Editing an antibody Fv against a bacterial HTH arsR-type domain protein

Our target is an HTH arsR-type domain-containing protein from Bacteria, and the binder is an antibody Fv with a heavy chain (HC) and a light chain (LC).

Target sequence: MGESSIFKVLSDPQRRDILVMLREGRMSAGEIAEKLGVSPPALSYHLRLLKGAELVTEYKEKNFVYYELNTSVLQELILWVEQFGGRKA

Starting binder: VH: QVQLVQSGAEVQKPGASVKVSCKASGYTFTTYLINWVRQATGQGLEWMGWMIPNSGKTGYAQKFQGRVTLTRNTSISTAYMELTSLRSEDTAVYYCATFRYLVFRSRTYESYWGQGTLVTVSS VL: DIQLTQSPSSLSASVGDSVTITCRASQGNIKETAWYQQRPGKVPEVLIYAGSKLQSGVPSRFSGSGSGTDFTLTISSLQPEDVATYYCQKYELFLVTFGQGTRLEIK

This is the structural model for those sequences.
Amino acid sequence: MGESSIFKVLSDPQRRDILVMLREGRMSAGEIAEKLGVSPPALSYHLRLLKGAELVTEYKEKNFVYYELNTSVLQELILWVEQFGGRKA
Amino acid sequence: QVQLVQSGAEVQKPGASVKVSCKASGYTFTTYLINWVRQATGQGLEWMGWMIPNSGKTGYAQKFQGRVTLTRNTSISTAYMELTSLRSEDTAVYYCATFRYLVFRSRTYESYWGQGTLVTVSS
Amino acid sequence: DIQLTQSPSSLSASVGDSVTITCRASQGNIKETAWYQQRPGKVPEVLIYAGSKLQSGVPSRFSGSGSGTDFTLTISSLQPEDVATYYCQKYELFLVTFGQGTRLEIK
């Protein structure tokens, strides 16, 4: 996925909500679906896009699939935003 | 090509301070986060903190909070690390480095290190 | 801060052997990890990033893997030039931690 794909993925408010939820720690797909109030197929689509943009990392532990923020990608977004935030040159 | 060139070796007495410089070239200085890492002789790598050159924002490893200050001068593409209240245990090679996953370009990882600056603290 | 426990602290093996170095993180996942090689007298160089991605120019005998908070570096078919100290690294939103290092020697 390229740069435009990351911003396109972030354009959806539900996907942004998922990212905010994950700030407090990893969550299973079931936990995310319950908190977001969406069907399992709708969530699966969002998680596929988030994973493809590397905004989240998927991993298995025992019988569950968990999702966690990819802070490397968030770091790069922060650095991109910081280009606009300088006061005096 | 990316280069990080550090200031020369320092000898200091206990209780003094030291300031190491790191001049960047081969890229736009404000686009990369700068990290500082030290390594005592025969010992492992120890991360000290990060600094965002454009804003000057910093974060420090808890061990160094209160003793280390990271700054920069963007007009000359130079980062600085100052460590105060020096002790013999601070004798180490100090590196500036970048660690960056380039998400907006190639999705590749870049890691560039300065050559290191030996700081010796002895009475 | 993230804690990393790297093992073993030192390792001696023969050319052609396969060795594994492990790290355990106190939290997080393997995608935000890297492995570094530091040859004597040199600065550290990255081998593996994002858990298992091989850095450009690094021989394919190096590989990274992991599950949960445990991640490993495997060096298959050791070569004499692999004498170095190896470090795991974990990061989380600018915060960085290095393992204590594993000194590898060739018999």
């Amino acid at each position: 996925m390229g740069e435009s794909s990351i911003f396109k993925v972030l354009s959806d408010p539900q996907r942004r909500d998922i990212l905010v939820m994950l700030r407090e720690g990893r969550m299973s797909a079931g936990e995310i679906a319950e908190k977001l109030g969406v069907s399992p197929p709708a969530l699966s689509y969002h998680l596929r896009l988030l994973k493809g943009a590397e905004l989240v990392t998927e991993y298995k532990e025992k019988n569950f699939v968990y999702y966690e923020l990819n802070t490397s990608v968030l770091q790069e977004l922060i650095l991109w935003v910081e280009q606009f935030g300088g006061r005096k040159a | 090509q990316v280069q990080l060139v550090q200031s020369g070796a320092e000898v200091q007495k206990p209780g003094a301070s030291v300031k190491v410089s790191c001049k960047a070239s081969g890229y736009t200085f404000t686009t990369y986060l700068i990290n500082w890492v030290r390594q005592a002789t025969g010992q492992g790598l120890e991360w000290m903190g990060w600094m965002i050159p454009n804003s000057g924002k910093t974060g420090y490893a808890q061990k160094f909070q209160g003793r280390v200050t990271l700054t920069r001068n963007t007009s000359i593409s130079t980062a600085y690390m100052e460590l105060t209240s020096l002790r013999s245990e601070d004798t180490a090679v100090y590196y500036c480095a970048t660690f960056r996953y380039l998400v907006f370009r190639s999705r590749t990882y870049e890691s560039y290190w300065g050559q290191g600056t030996l700081v010796t603290v002895s009475s | 801060d993230i804690q990393l426990t790297q093992s073993p602290s030192s390792l001696s093996a023969s050319v052609g052997d396969s060795v594994t170095i492990t790290c355990r993180a106190s939290q997080g996942n393997i995608k935000e990890t890297a492995w570094y090689q530091q040859r004597p007298g040199k600065v550290p160089e990255v081998l593996i990033y994002a858990g298992s991605k091989l850095q450009s120019g690094v021989p394919s005998r190096f590989s990274g893997s992991g599950s949960g908070t445990d991640f490993t570096l495997t060096i298959s078919s050791l070569q004499p030039e692999d004498v170095a100290t190896y470090y795991c690294q974990k990061y989380e939103l600018f915060l960085v931690t290095f393992g204590q290092g594993t000194r590898l020697e060739i018999k």

Everything here, structures and outcomes alike, is computed rather than measured: each effect I report rests on how a structure prediction model scores the interface. Residues are numbered sequentially along each chain.

The first candidate carries three changes: HC R100K and HC Y101H in CDR-H3, and LC G28D in CDR-L1. In the starting design, R100 forms a salt bridge with target E76, Y101 hydrogen-bonds to target E54 and packs against target S72, and G28 only grazes target E68. Predicted binding is reduced, so the starting design remains the working design. The model gives no reliable placement for the new side chains. Lysine keeps the positive charge, so charge loss at 100 is not the explanation; histidine is smaller than tyrosine and may fill the space at 101 less well, but three changes arrive together.

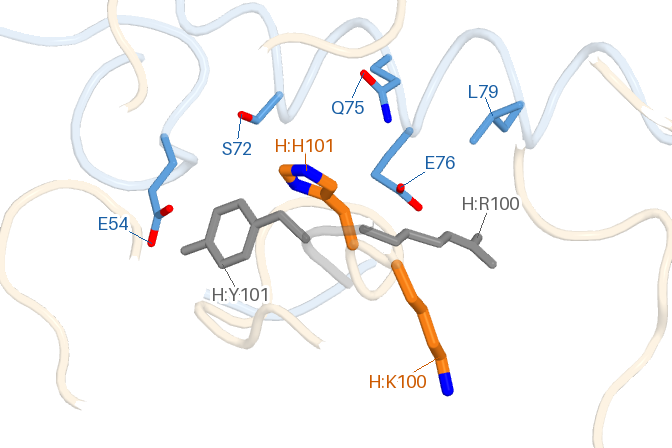
HC R100K and Y101H laid onto the earlier design's pose, with the old side chains in gray, the new ones in orange and target residues, including E54, S72 and E76, in blue. Only one of the repeated predictions is pictured each time, with dashes for its possible hydrogen bonds; the discussion ignores those that don't recur across predictions.

The second candidate makes one change, HC Y32I in CDR-H1. Y32 has no lasting contact with the target. Predicted binding is improved, and Y32I joins the working design. I32 does not touch the target either. Elsewhere, HC N54 gains a hydrogen bond to the backbone of target Q83 and LC L93 now packs on target Q75, while HC R100 loses packing on target E76 and HC R107 loses a hydrogen bond to the backbone of target M1. These mixed shifts do not explain the gain.

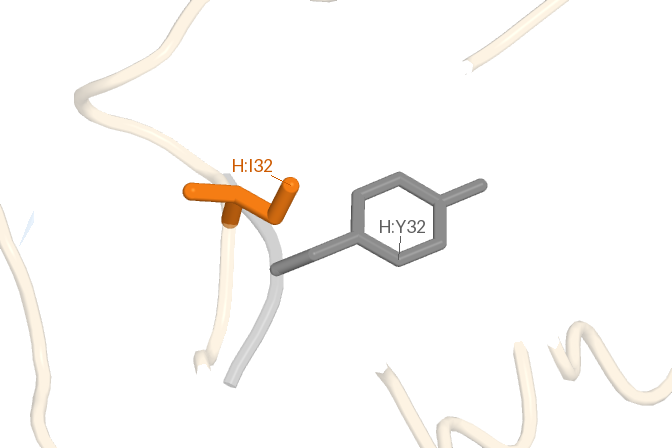
HC Y32I, with no target residue close enough to be drawn.

Now HC R100G comes with HC Y101H. In the working design R100 holds its salt bridge with target E76 and packs on target L79; Y101 bonds to target E54 and packs on target E54, S72 and V73. This pair is disfavored by the calculation, and strongly, so neither change is kept. No new contacts can be read with confidence. Glycine has no side chain to carry a charge, so the salt bridge to E76 cannot form, which probably contributes.

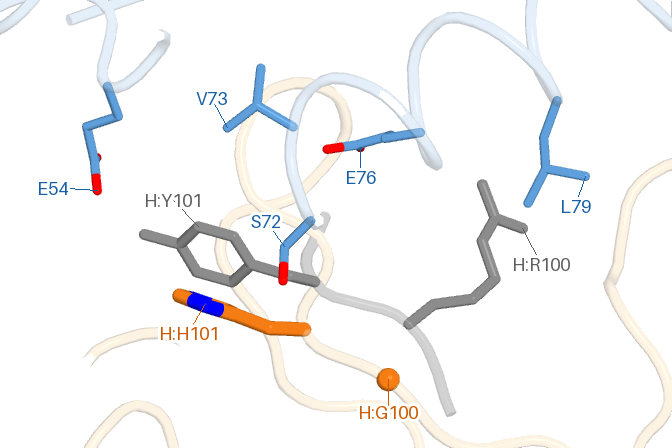
HC R100G and Y101H, with target E54, S72, V73, E76 and L79.

The following candidate pairs HC F104Y with HC R107I, both in CDR-H3. F104 packs on target I6, F7, E76, L77 and W80, a largely hydrophobic patch. R107 forms a salt bridge with target E54 and packs on target M1. The pair is predicted to weaken binding greatly, and the working design stands. The new side chains have no dependable pose. Isoleucine cannot replace arginine's charge opposite E54, a likely factor, though the share owed to F104Y is unknown.

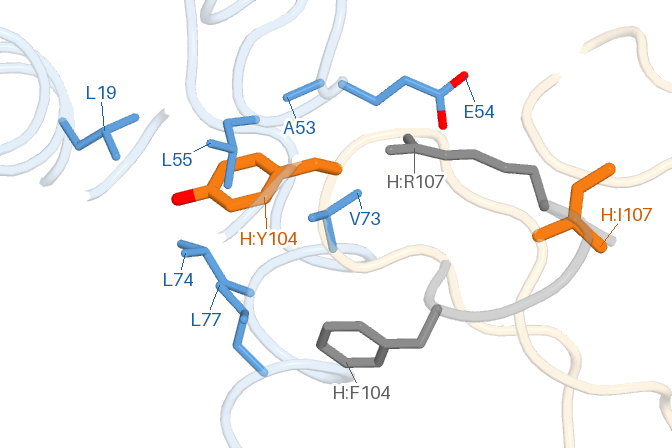
HC F104Y and R107I laid onto the earlier design's pose, with target residues including E54, V73, L74 and L77.

Next come HC T31V in CDR-H1 and LC L93D in CDR-L3. T31 packs on target Q83. L93 packs on target T71, L74 and Q75, and its backbone hydrogen-bonds to T71. This candidate is expected to be a weaker binder, and both changes are dropped. The new contacts are unresolved. Aspartate puts a negative charge where leucine was packing on L74, a plausible cost, but the two changes are not separated.

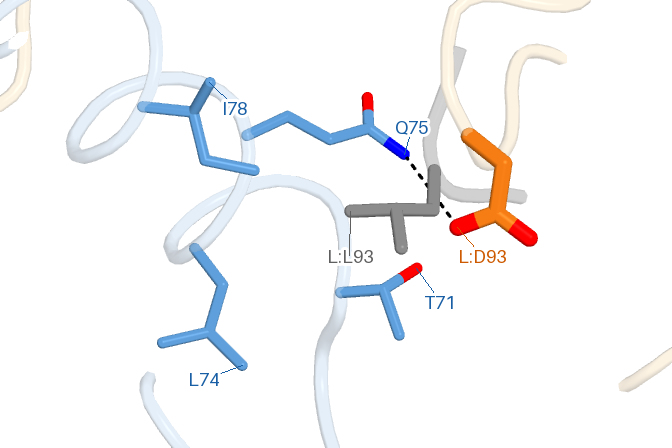
LC L93D, with target T71, L74, Q75 and I78.

Three changes follow: HC S55N in CDR-H2, HC Y101A in CDR-H3 and LC Y91I in CDR-L3. S55 hydrogen-bonds to target E82, Y101 bonds to target E54 and packs on E54, S72 and V73, and Y91 packs on target S72. Predicted binding is reduced, and the working design is retained. The model does not settle where the replacements sit. Alanine is small and nonpolar, so it cannot supply tyrosine's side-chain hydrogen bond or its bulk; that may be part of the loss.

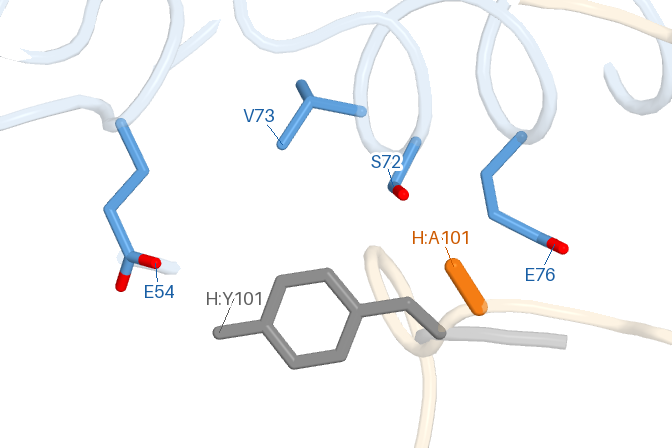
HC Y101A, with target E54, S72, V73 and E76.

LC L93 returns, alone this time, as L93F. The leucine packs on target T71, L74 and Q75, with its backbone bonded to T71. Predicted binding is essentially unchanged, and the working design keeps leucine. F93 retains the backbone bond and the packing on T71 and L74, trading Q75 for target I78, while HC T31 loses its packing on target Q83. One hydrophobic side chain seems to stand in for another here.

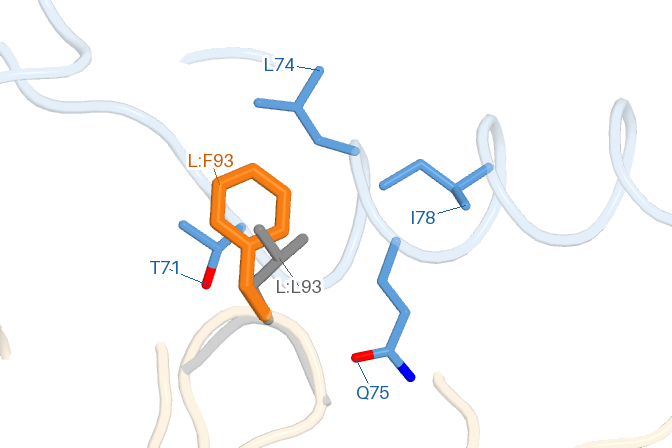
LC L93F, with target T71, L74, Q75 and I78.

HC F104D is combined with LC L93E. F104 sits on target I6, F7, E76, L77 and W80; L93 has the contacts just described for leucine. The calculation disfavors this candidate, and the working design does not move. No trustworthy new contacts emerge. Both changes place a negative charge where a hydrophobic side chain was packing, which likely hurts, but the blame cannot be divided.

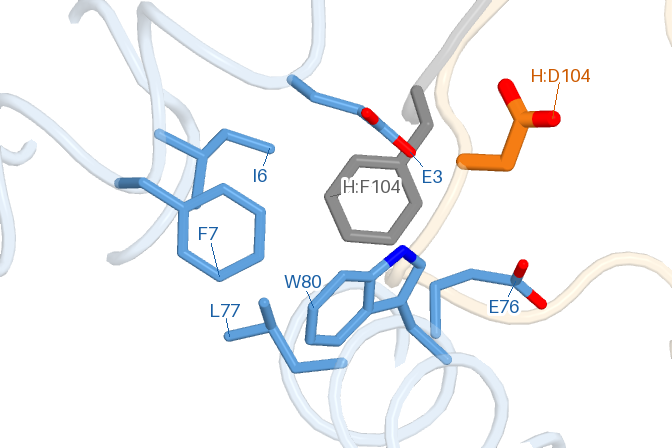
HC F104D laid onto the earlier design's pose, with target E3, I6, F7, E76, L77 and W80.

HC I52V in CDR-H2 now accompanies LC L93N. I52 packs on target L79 and E82, and L93 on target T71, L74 and Q75. The pair is predicted to weaken binding by a large margin, so it is set aside. The new side chains are not confidently placed. Asparagine is polar where leucine is hydrophobic, and valine is slightly smaller than isoleucine; either could matter.

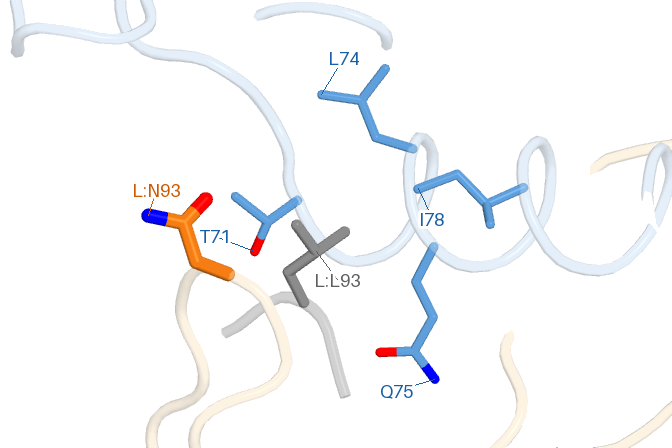
LC L93N, with target T71, L74, Q75 and I78.

The next candidate has HC V103T in CDR-H3 and LC F94M in CDR-L3. V103 packs on target I6, V73 and E76. F94 packs on target Q75, I78 and L79, and its backbone hydrogen-bonds to Q75. Predicted binding is reduced, and neither change is carried forward. T103 now only grazes E76, and M94 keeps just I78. LC L93 picks up a backbone bond to Q75, but HC Y101 loses its bond to target E54. Threonine's added polarity and methionine's missing ring both fit the thinner packing.

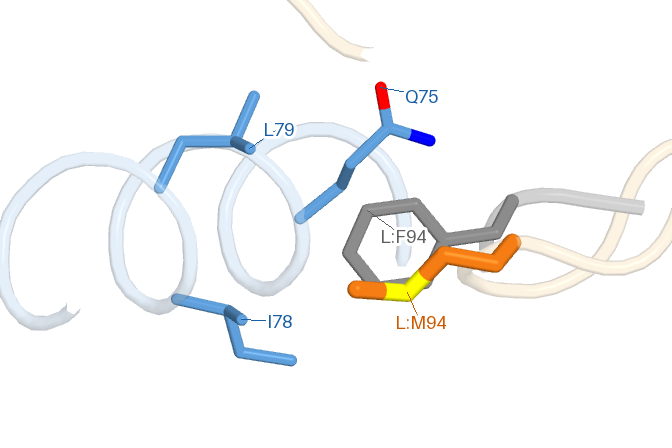
LC F94M, with target Q75, I78 and L79.

LC F94K is tried alone. The phenylalanine has the same contacts: packing on target Q75, I78 and L79, plus the backbone bond to Q75. This is expected to be a much weaker binder, and F94 stays. K94 has no confident placement. A charged, non-aromatic side chain is a poor match for I78 and L79, the likely reason.

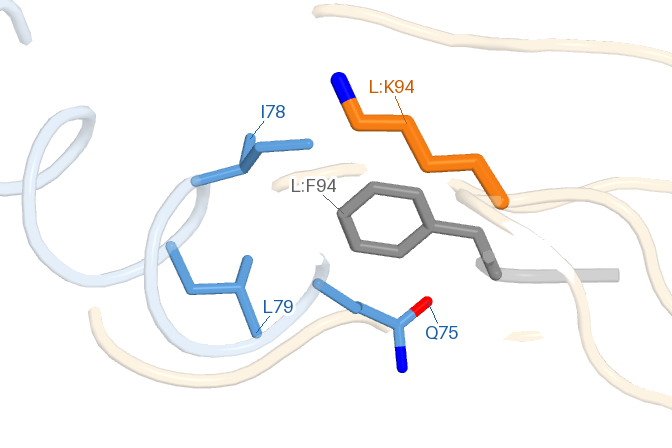
LC F94K, with target Q75, I78 and L79.

HC R107L then joins LC F94L. R107 forms its salt bridge with target E54 and packs on target M1; F94 covers target Q75, I78 and L79. Predicted binding drops sharply, leaving the working design in place. Again the new contacts are unclear. Leucine at 107 has no charge to offer E54, and leucine at 94 has no ring, so both may contribute.

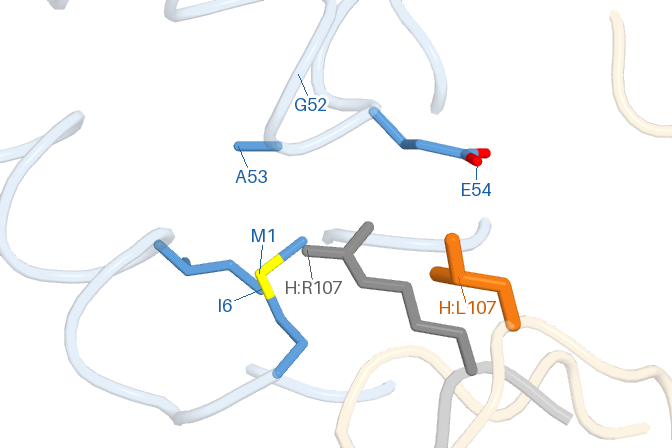
HC R107L, with target M1, I6, G52, A53 and E54.

Three changes arrive together: HC T31V in CDR-H1, HC P53L in CDR-H2 and LC E92Y in CDR-L3. T31 packs on target Q83, P53 has no steady target contact, and E92 scarcely reaches target T71. The candidate is predicted to strengthen binding, and all three changes enter the working design. V31 packs on target L79 as well as Q83, Y92 packs on T71, and L53 still touches nothing. HC N54 loses its hydrogen bonds to the backbones of target E82 and Q83. The added hydrophobic and aromatic packing may outweigh that, though no single change can be credited.

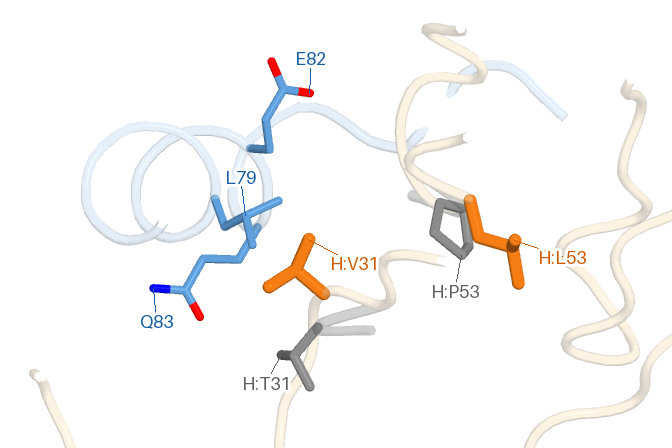
HC T31V and P53L, with target L79, E82 and Q83.

HC Y101D is a single change. Y101 bonds to target E54 and packs on target E54 and V73. It is disfavored by the calculation, and tyrosine remains. D101 makes only marginal contact with target S72 and E76, and the bond to E54 is gone. Aspartate is smaller and negatively charged, an unpromising neighbor for the acidic E54.

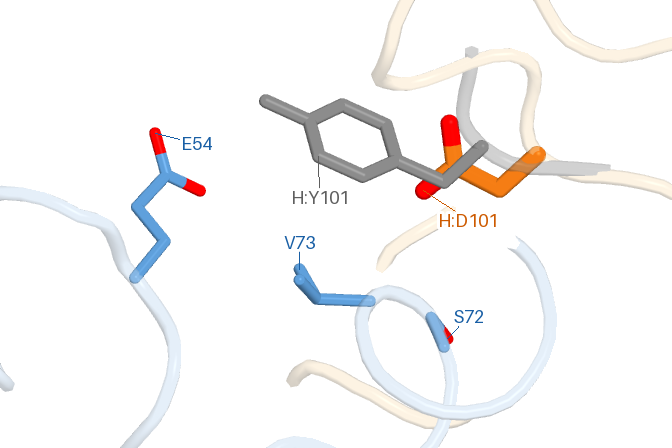
HC Y101D, with target E54, S72 and V73.

HC N54S in CDR-H2 is paired with LC F94L. N54 now brushes target E82 and G86 only lightly; F94 packs on target Q75, I78 and L79. The pair is expected to be a weaker binder, and the working design holds. S54 touches the same two residues just as lightly, while L94 keeps only Q75. Losing the aromatic ring probably costs the packing on I78 and L79.

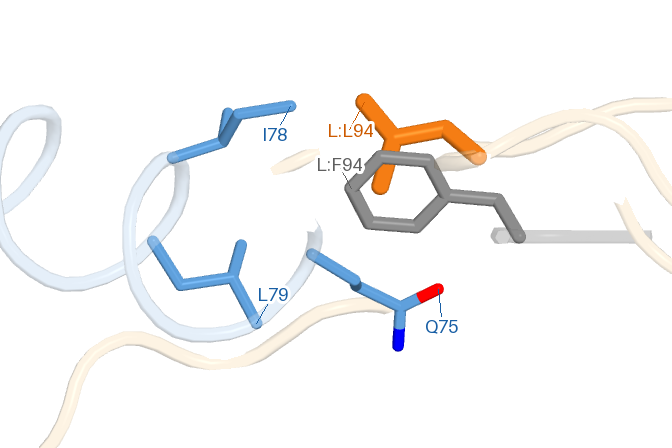
LC F94L, with target Q75, I78 and L79.

HC L102R in CDR-H3 comes with LC Y91H in CDR-L3. L102 has slight contact with target E76, and Y91 has slight contact with target T71 and S72. Predicted binding is improved, and both changes are adopted. R102 forms a salt bridge with E76, and H91 hydrogen-bonds to S72 and packs on it. Opposite charges at 102 and a new polar contact at 91 both suit the gain, but their shares are unknown.

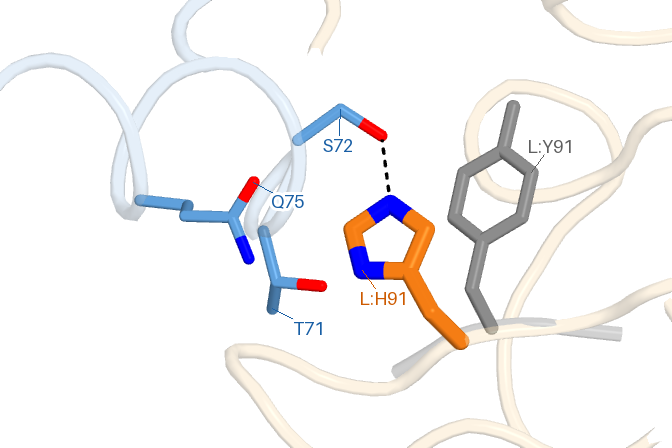
LC Y91H, with target T71, S72 and Q75.

That working design is the overall best. It carries HC T31V, Y32I, P53L and L102R with LC Y91H and E92Y, and is predicted to bind far better than the start, with moderate confidence in the modelled interface.

Final binder: VH: QVQLVQSGAEVQKPGASVKVSCKASGYTFTVILINWVRQATGQGLEWMGWMILNSGKTGYAQKFQGRVTLTRNTSISTAYMELTSLRSEDTAVYYCATFRYRVFRSRTYESYWGQGTLVTVSS VL: DIQLTQSPSSLSASVGDSVTITCRASQGNIKETAWYQQRPGKVPEVLIYAGSKLQSGVPSRFSGSGSGTDFTLTISSLQPEDVATYYCQKHYLFLVTFGQGTRLEIK

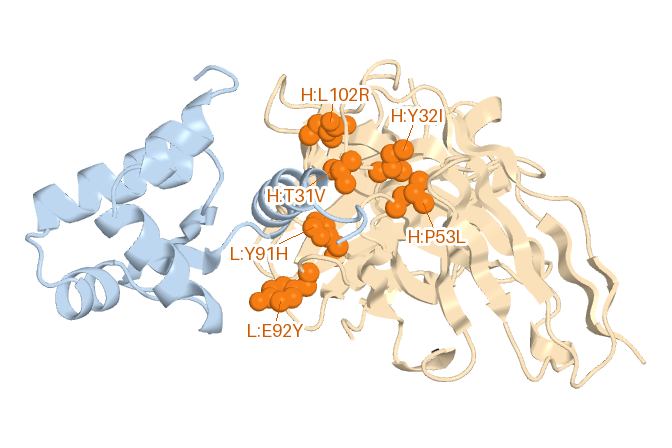
The whole final complex, target in pale blue and binder in pale orange, with the side chains that differ from the start as orange spheres.

So what does this target want from a binder? The predictions favor positive charge facing its acidic residues: HC R100 and R102 at target E76, HC R107 and LC K53 at E54, and HC K57 at E82. Removing the charge at 100 or 107 always coincides with a large predicted loss, though never in isolation, and even lysine at 100 sits in a losing combination.

They also favor hydrophobic side chains over the target's greasy surface. LC F94 is the clearest case: lysine fails alone, and methionine and leucine appear only in weaker candidates, so an aromatic ring looks best. LC L93 tolerates phenylalanine, while aspartate, glutamate and asparagine appear only in losing pairs. HC F104 and V103 seem to want to stay hydrophobic, on paired evidence only. HC Y101 is best left as tyrosine: aspartate fails alone, and histidine and alanine fail in company.

At the edges, HC V31, LC Y92 and LC H91 are worth keeping, with their individual credit unsettled. HC I32 helps by itself for reasons the contacts do not show. Above all, avoid acidic side chains at HC 101, and be wary of polar or charged ones where LC 93, LC 94 and HC 104 pack.